Mutations in a helical minibinder against a DUF3127 domain-containing protein

A flat protein surface that mixes charged and greasy side chains poses a chemical problem: a binder must cover the nonpolar groups without stranding the charges. The target, a DUF3127 domain-containing protein from Chitinophagaceae, presented such a site, with arginines and lysines among aromatic and aliphatic residues on its strands. The starting binder had 66 residues in three helices. All structures were predicted, and every effect rests on a computed assessment of the interface, not on measurement.

Target sequence: MNKALQIIQQKINTIQSGLLRFTQKDDRVSLQVKASAGGDCSFDCVTEEEVRGLQDKEVKLVQRYKDDYIYITGKVEAVVKNKKTVISILILKACWFVRESEGSMTWLKEKQVYELEANRSLRMAS

Starting binder sequence: DLDELEKKLKKMTFEEVKKFLENFIKESDKFLAENPDLSKKDRKKAKFDFQEVLVVIFEVLFDHMN

A model of the two together, with the target as the first chain:
Amino acid sequence: MNKALQIIQQKINTIQSGLLRFTQKDDRVSLQVKASAGGDCSFDCVTEEEVRGLQDKEVKLVQRYKDDYIYITGKVEAVVKNKKTVISILILKACWFVRESEGSMTWLKEKQVYELEANRSLRMAS
Amino acid sequence: DLDELEKKLKKMTFEEVKKFLENFIKESDKFLAENPDLSKKDRKKAKFDFQEVLVVIFEVLFDHMN
């Protein structure tokens, strides 16, 4: 696992909750979620709200912990409903931003990582 | 309105959107610091609203990369 991917995984693992955003019938839908355990390039979200039609949908997640922001674009791989709904998400792109430093962003794309550039620049690496 | 915000941000350059993001984070942090007496519910609502705006800003940043 390269360093950028490790950094993104560490940030995801420290984030407990966030906003899951997706489009349904041309409307923006936002869902408050809690994070749970995930795999190398995936994570689970837990919600008590009823959700429909999320399978295979592209979703976006924003979370903040202290001075870190993480933004994820992902694809829903599974939705398992019991007393709570667990949404399993494959990470397609990810970025984190640290407010107190010069700003650093790292992107993941389908298990590839973007190289981080200083001064809040975004770089894509395949 | 988030749709109107998105339209305005899409007219900006990538660097202008980054500055907008930095200013938005500063303003939202300032709001929370200046209102320590907010109820737990009102504070949670404000944070939710700020996160909704953040998603739009990050969406536009990603679009500018393409």

Each design was made from the current lead and compared with it. Mutated positions belong to the binder, and the residues they contact belong to the target.

The first design combined E to D at position 22 (helix 2) with F to W at position 58 (helix 3). E22 had no steady contact, while F58 packed against Y69 and Y71. The pair was predicted to be deleterious. No reliable binding arrangement emerged; the larger indole may have fitted poorly, although neither mutation was isolated.

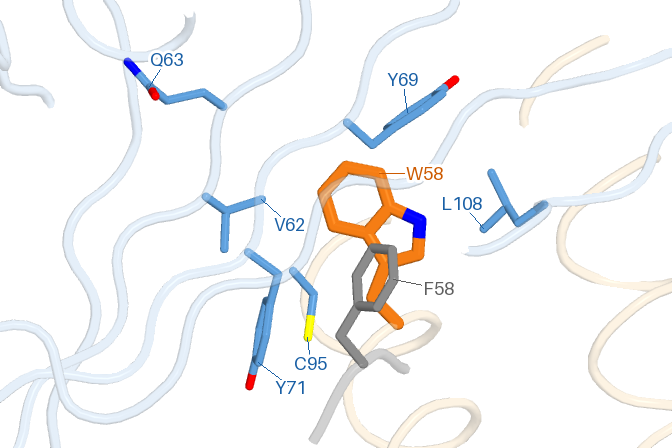
F to W at position 58 near target V62, Y69 and Y71, with the old side chain gray, the new one orange and target residues blue. Only one of the repeated predictions is pictured each time, with dashes for its possible hydrogen bonds; some don't hold up in repeat predictions, and the text doesn't count them.

K to R at position 18 (helix 2) was paired with E to K at position 59 (helix 3). K18 had no lasting partner, and E59 formed salt bridges with R28 and K60. Predicted binding was reduced. R18 reached W107, but K59 kept only its packing against K60, and binder I25 lost R99. Placing a positive charge beside two others was a plausible cost.

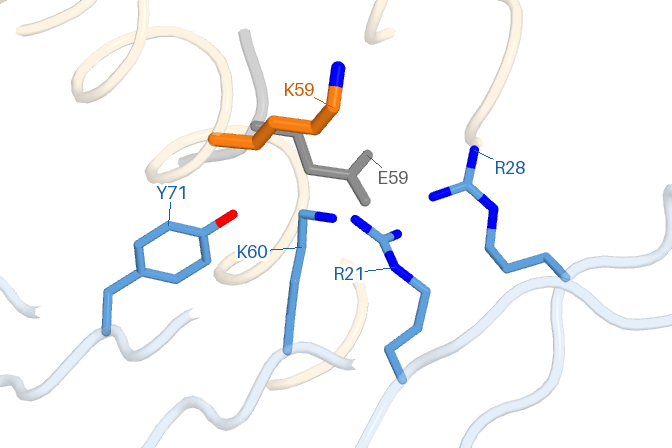
E to K at position 59, with target R21, R28 and K60.

F to Q at position 58 replaced the ring lying against Y69 and Y71. This was predicted to be very harmful. The binder could not be placed with confidence, suggesting that a flexible amide could not substitute for aromatic packing.

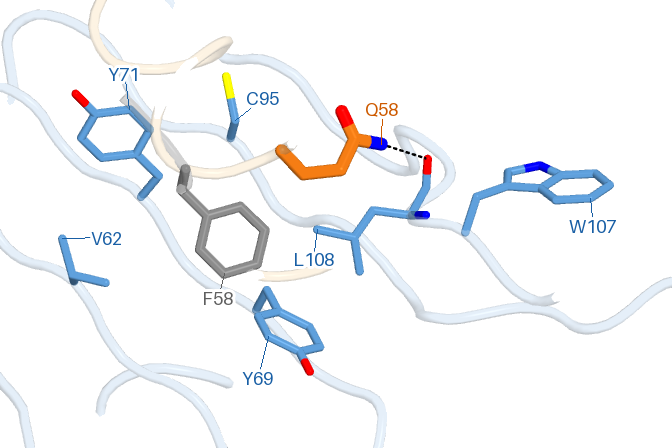
F to Q at position 58, with target V62, Y69 and Y71.

I to A at position 25 (helix 2) shortened a side chain that rested on Y69 and R99. Predicted binding was essentially unchanged. A25 only grazed those residues, so their contact with isoleucine apparently contributed little here. The current lead kept I25.

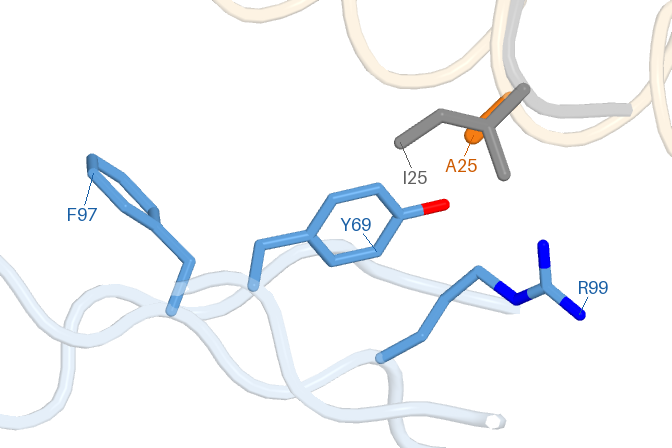
I to A at position 25, with target Y69, F97 and R99.

K to D at position 26 (helix 2) accompanied V to E at position 56 (helix 3). K26 had no stable contact, and V56 just brushed R21 and R28. The mutations were predicted to boost binding, and this design became the current lead. D26 formed a salt bridge with R99, while E56 bridged R21 and R28. Both acids complemented the target's arginines, though their contributions could not be separated.

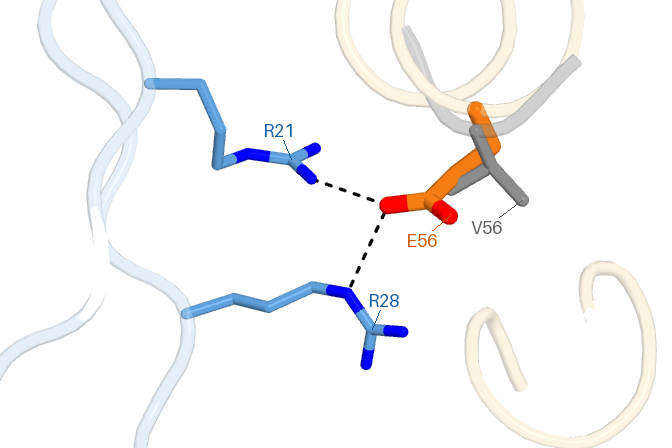
V to E at position 56, with target R21 and R28.

E to P at position 22 altered a residue that now packed on M105 and W107 and hydrogen-bonded to the latter. The mutation was predicted to be neutral and was not retained. P22 lay against T106 and W107, and binder L21, I25 and F58 gained contact with L108, perhaps offsetting the lost hydrogen bond.

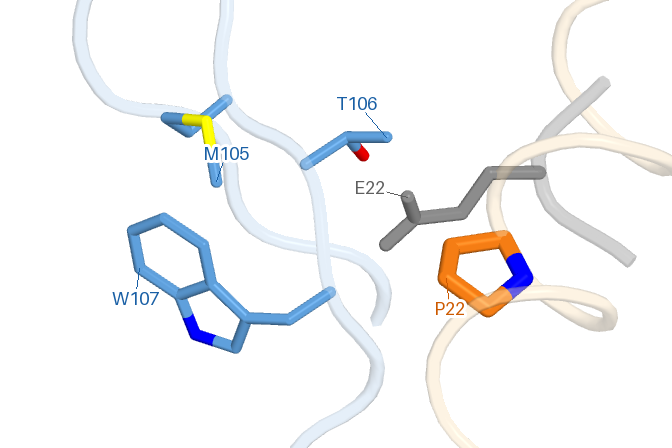
E to P at position 22, with target M105, T106 and W107.

F to S at position 62 (helix 3) removed a ring that contacted Y71, K93 and C95. Predicted binding was greatly improved, making this the current lead. S62 touched W107, while in binder helix 2, K18 hydrogen-bonded to the G103 backbone, L21 met F97 and E22 met R99. The serine's own contact hardly explained the gain; removing bulk may have let the helices settle differently.

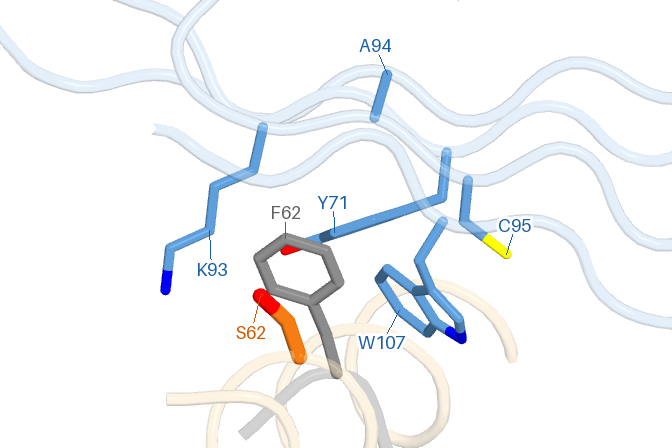
F to S at position 62, with target Y71, K93, C95 and W107.

D to K at position 29 (helix 2) was combined with F to Y at position 58. D29 formed a salt bridge with R64, and F58 now packed on Y69, Y71 and F97. The design was far inferior by the score, and its placement was uncertain. Charge reversal beside R64, an added hydroxyl within the aromatic cluster, or both could have been responsible.

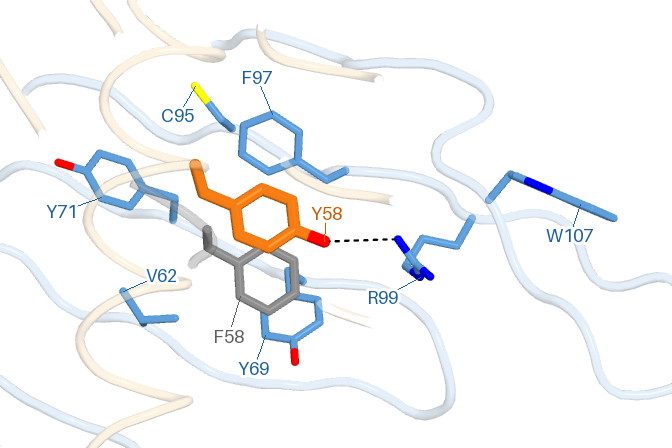
F to Y at position 58, with target Y69, Y71 and F97.

E to D at position 52 (helix 3) shortened an acid that hydrogen-bonded to S30 and the R21 backbone and formed a salt bridge with R21. This was predicted to be harmless. D52 preserved all three interactions, which probably explained the tolerance. E52 remained in the current lead.

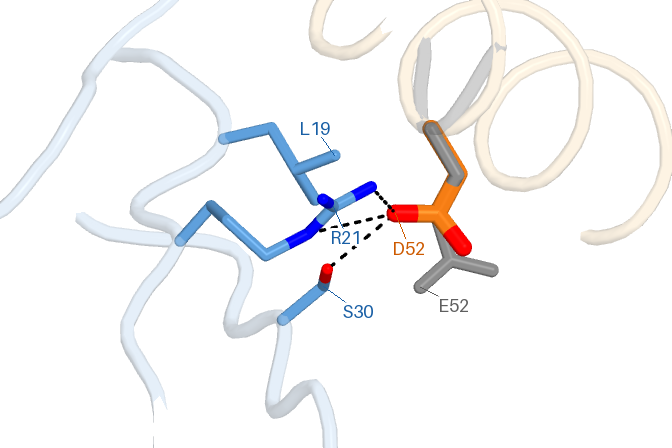
E to D at position 52, with target L19, R21 and S30.

Two helix 3 mutations came together, L to Y at position 54 and E to Q at position 56. L54 packed on V62 and Y69, and E56 paired with R21 and R28. They were predicted to diminish binding sharply. Y54 hydrogen-bonded to R64 and kept Y69 but lost V62, while Q56 replaced both salt bridges with hydrogen bonds. Weaker charge pairing or poorer nonpolar fit could account for this.

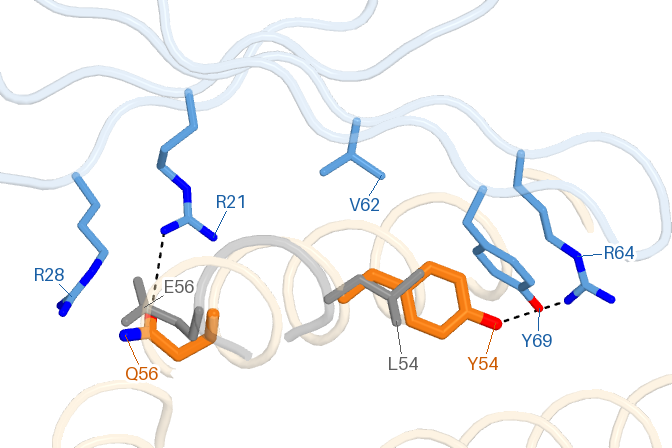
L to Y at position 54 and E to Q at position 56, with target R21, R28, V62, R64 and Y69.

L to F at position 21 (helix 2) was joined by L to Q at position 61 (helix 3). L21 touched F97, and L61 lay against M105 and W107. The combination was predicted to be highly deleterious. No dependable complex was obtained, possibly because one mutation crowded a nonpolar patch or the other made it polar.

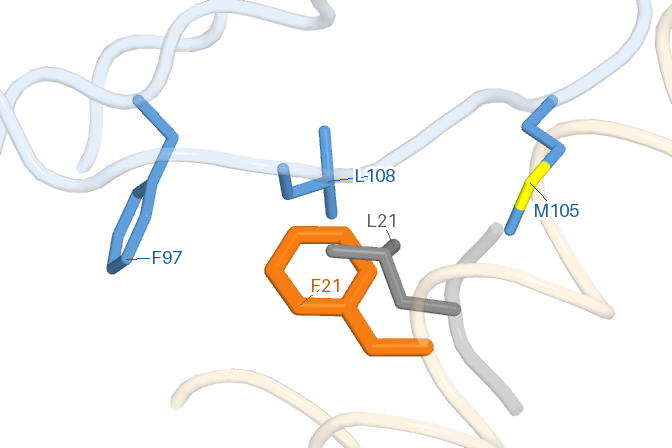
L to F at position 21, with target F97, M105 and L108.

Another design carried L to W at position 2 (helix 1) and I to W at position 25. L2 rested on R28, and I25 on Y69, F97 and R99. Predicted binding was markedly reduced. W2 kept R28, while W25 exchanged F97 for T106 and L108. The binder shifted, and its L21 also left F97, suggesting that the added bulk was poorly accommodated.

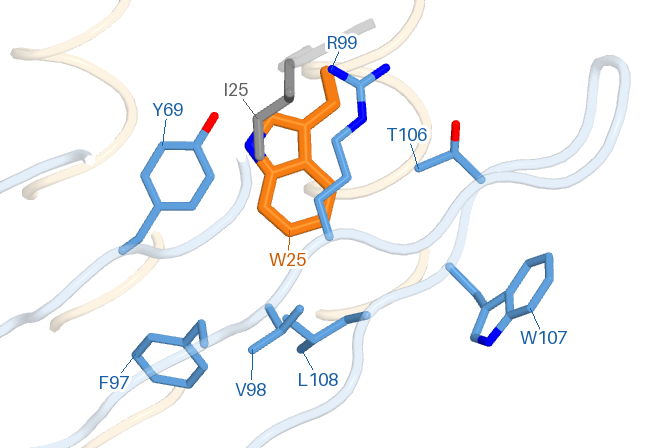
I to W at position 25, with target Y69, F97, R99, T106 and L108.

D to N at position 29 and F to K at position 58 altered the partner of R64 and the ring against Y69, Y71 and F97. Together they were predicted to be severely harmful, leaving no trustworthy binding geometry. Lysine probably suited the aromatic cluster poorly, although the loss of the acid may also have mattered.

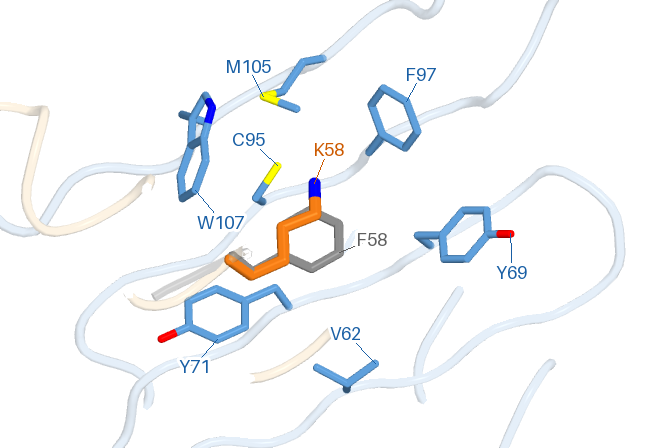
F to K at position 58, laid onto the earlier design's pose, with target Y69, Y71 and F97.

F to Y at position 14 (helix 2) was paired with E to S at position 59. F14 only skimmed M105 and W107, and E59 formed a salt bridge with K60. The design was superior by the score and became the current lead. Y14 hydrogen-bonded to E110, and S59 to K60. The binder shifted, and its K18 gained a salt bridge with E110 and a hydrogen bond to the L108 backbone. This new polar network may have supplied the gain, but neither mutation was tested alone.

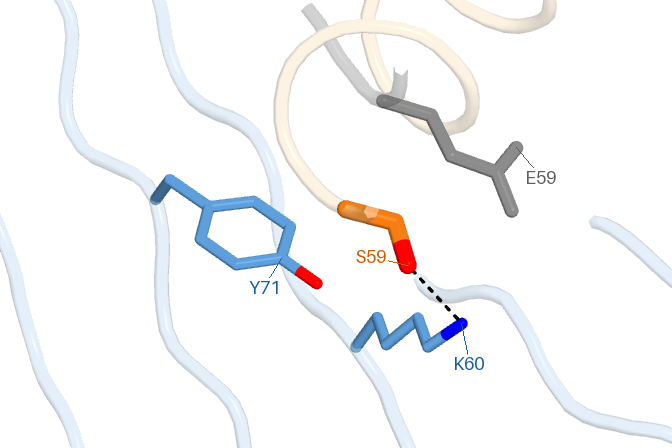
E to S at position 59, with target K60 and Y71.

E to K at position 6 (helix 1) accompanied F to H at position 48 (helix 3). E6 formed a salt bridge with R28, and F48 covered L19, S30 and Q32. Predicted binding was about the same, and neither was kept. K6 scarcely reached R28, and H48 hydrogen-bonded to Q32. Binder D3 and E56 may have supplied enough negative charge near R28.

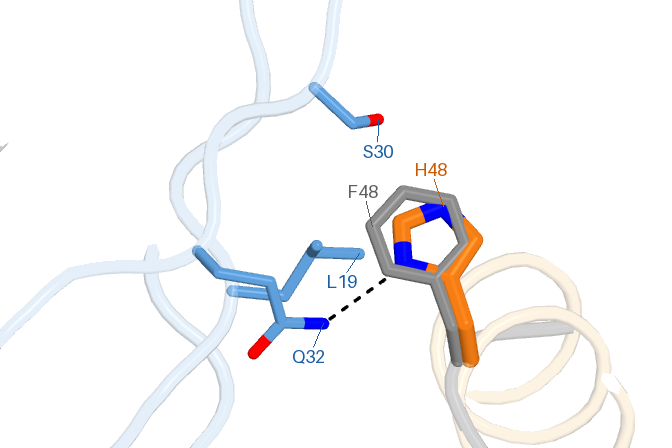
F to H at position 48, with target L19, S30 and Q32.

I to M at position 25 changed a residue now packed on Y69, R99 and L108. It was predicted to be deleterious. M25 touched the same three residues, so the contacts did not explain the loss. Since alanine had been tolerated earlier, a longer side chain may simply have fitted less well.

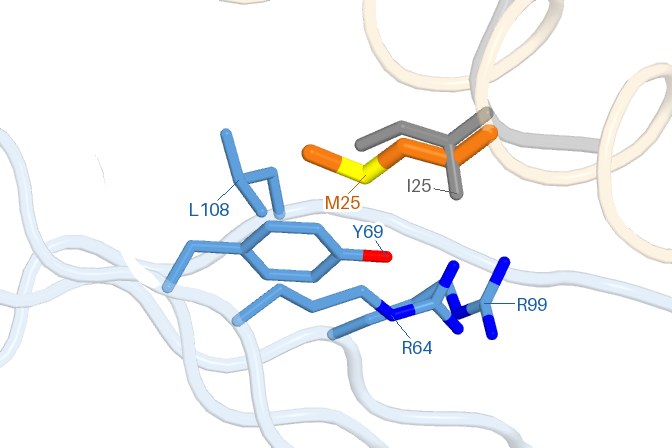
I to M at position 25, with target Y69, R99 and L108.

The best design overall carried F to Y at position 14, K to D at 26, V to E at 56, E to S at 59 and F to S at 62. It was far superior to the starting binder by the score, and its interface was predicted with confidence.

Final binder sequence: DLDELEKKLKKMTYEEVKKFLENFIDESDKFLAENPDLSKKDRKKAKFDFQEVLVEIFSVLSDHMN

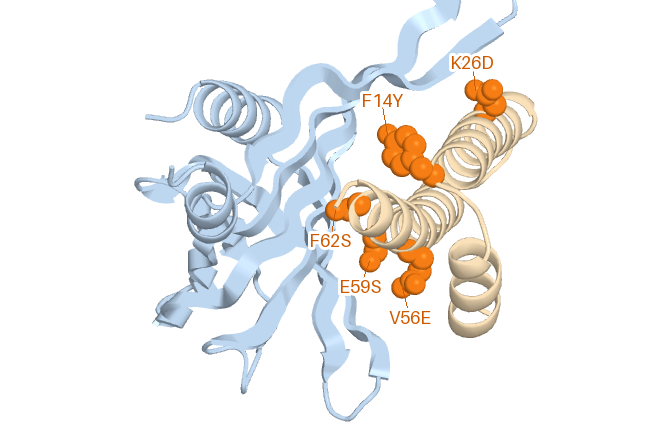
The final complex, with the target pale blue, the binder pale orange and side chains differing from the start as orange spheres.

Overall, the predictions favored a nonpolar center bordered by complementary charges. Binder F58 sat against target Y69, Y71 and F97, and every design replacing it lost a reliable pose, although only glutamine was tested alone. Leucines at binder positions 21, 54 and 61 surrounded it, and paired mutations involving them fared poorly. Position 25 suited isoleucine or, in an earlier lead, alanine; longer or bulkier residues were disfavored. The clearest single gain came from a small polar residue at position 62, where serine ultimately hydrogen-bonded to target K93.

Around this center, the favored designs placed acids at binder positions 26, 29, 52 and 56 against target R99, R64, R21 and R28, with Y14 and K18 facing target E110 and S59 facing target K60. Binder positions 6, 22 and 48 appeared more forgiving. The predictions argued against replacing F58, adding bulk beside it or restoring phenylalanine at position 62, and, on the evidence of paired mutations only, against removing the acids at 29 and 56 or placing lysine at 59.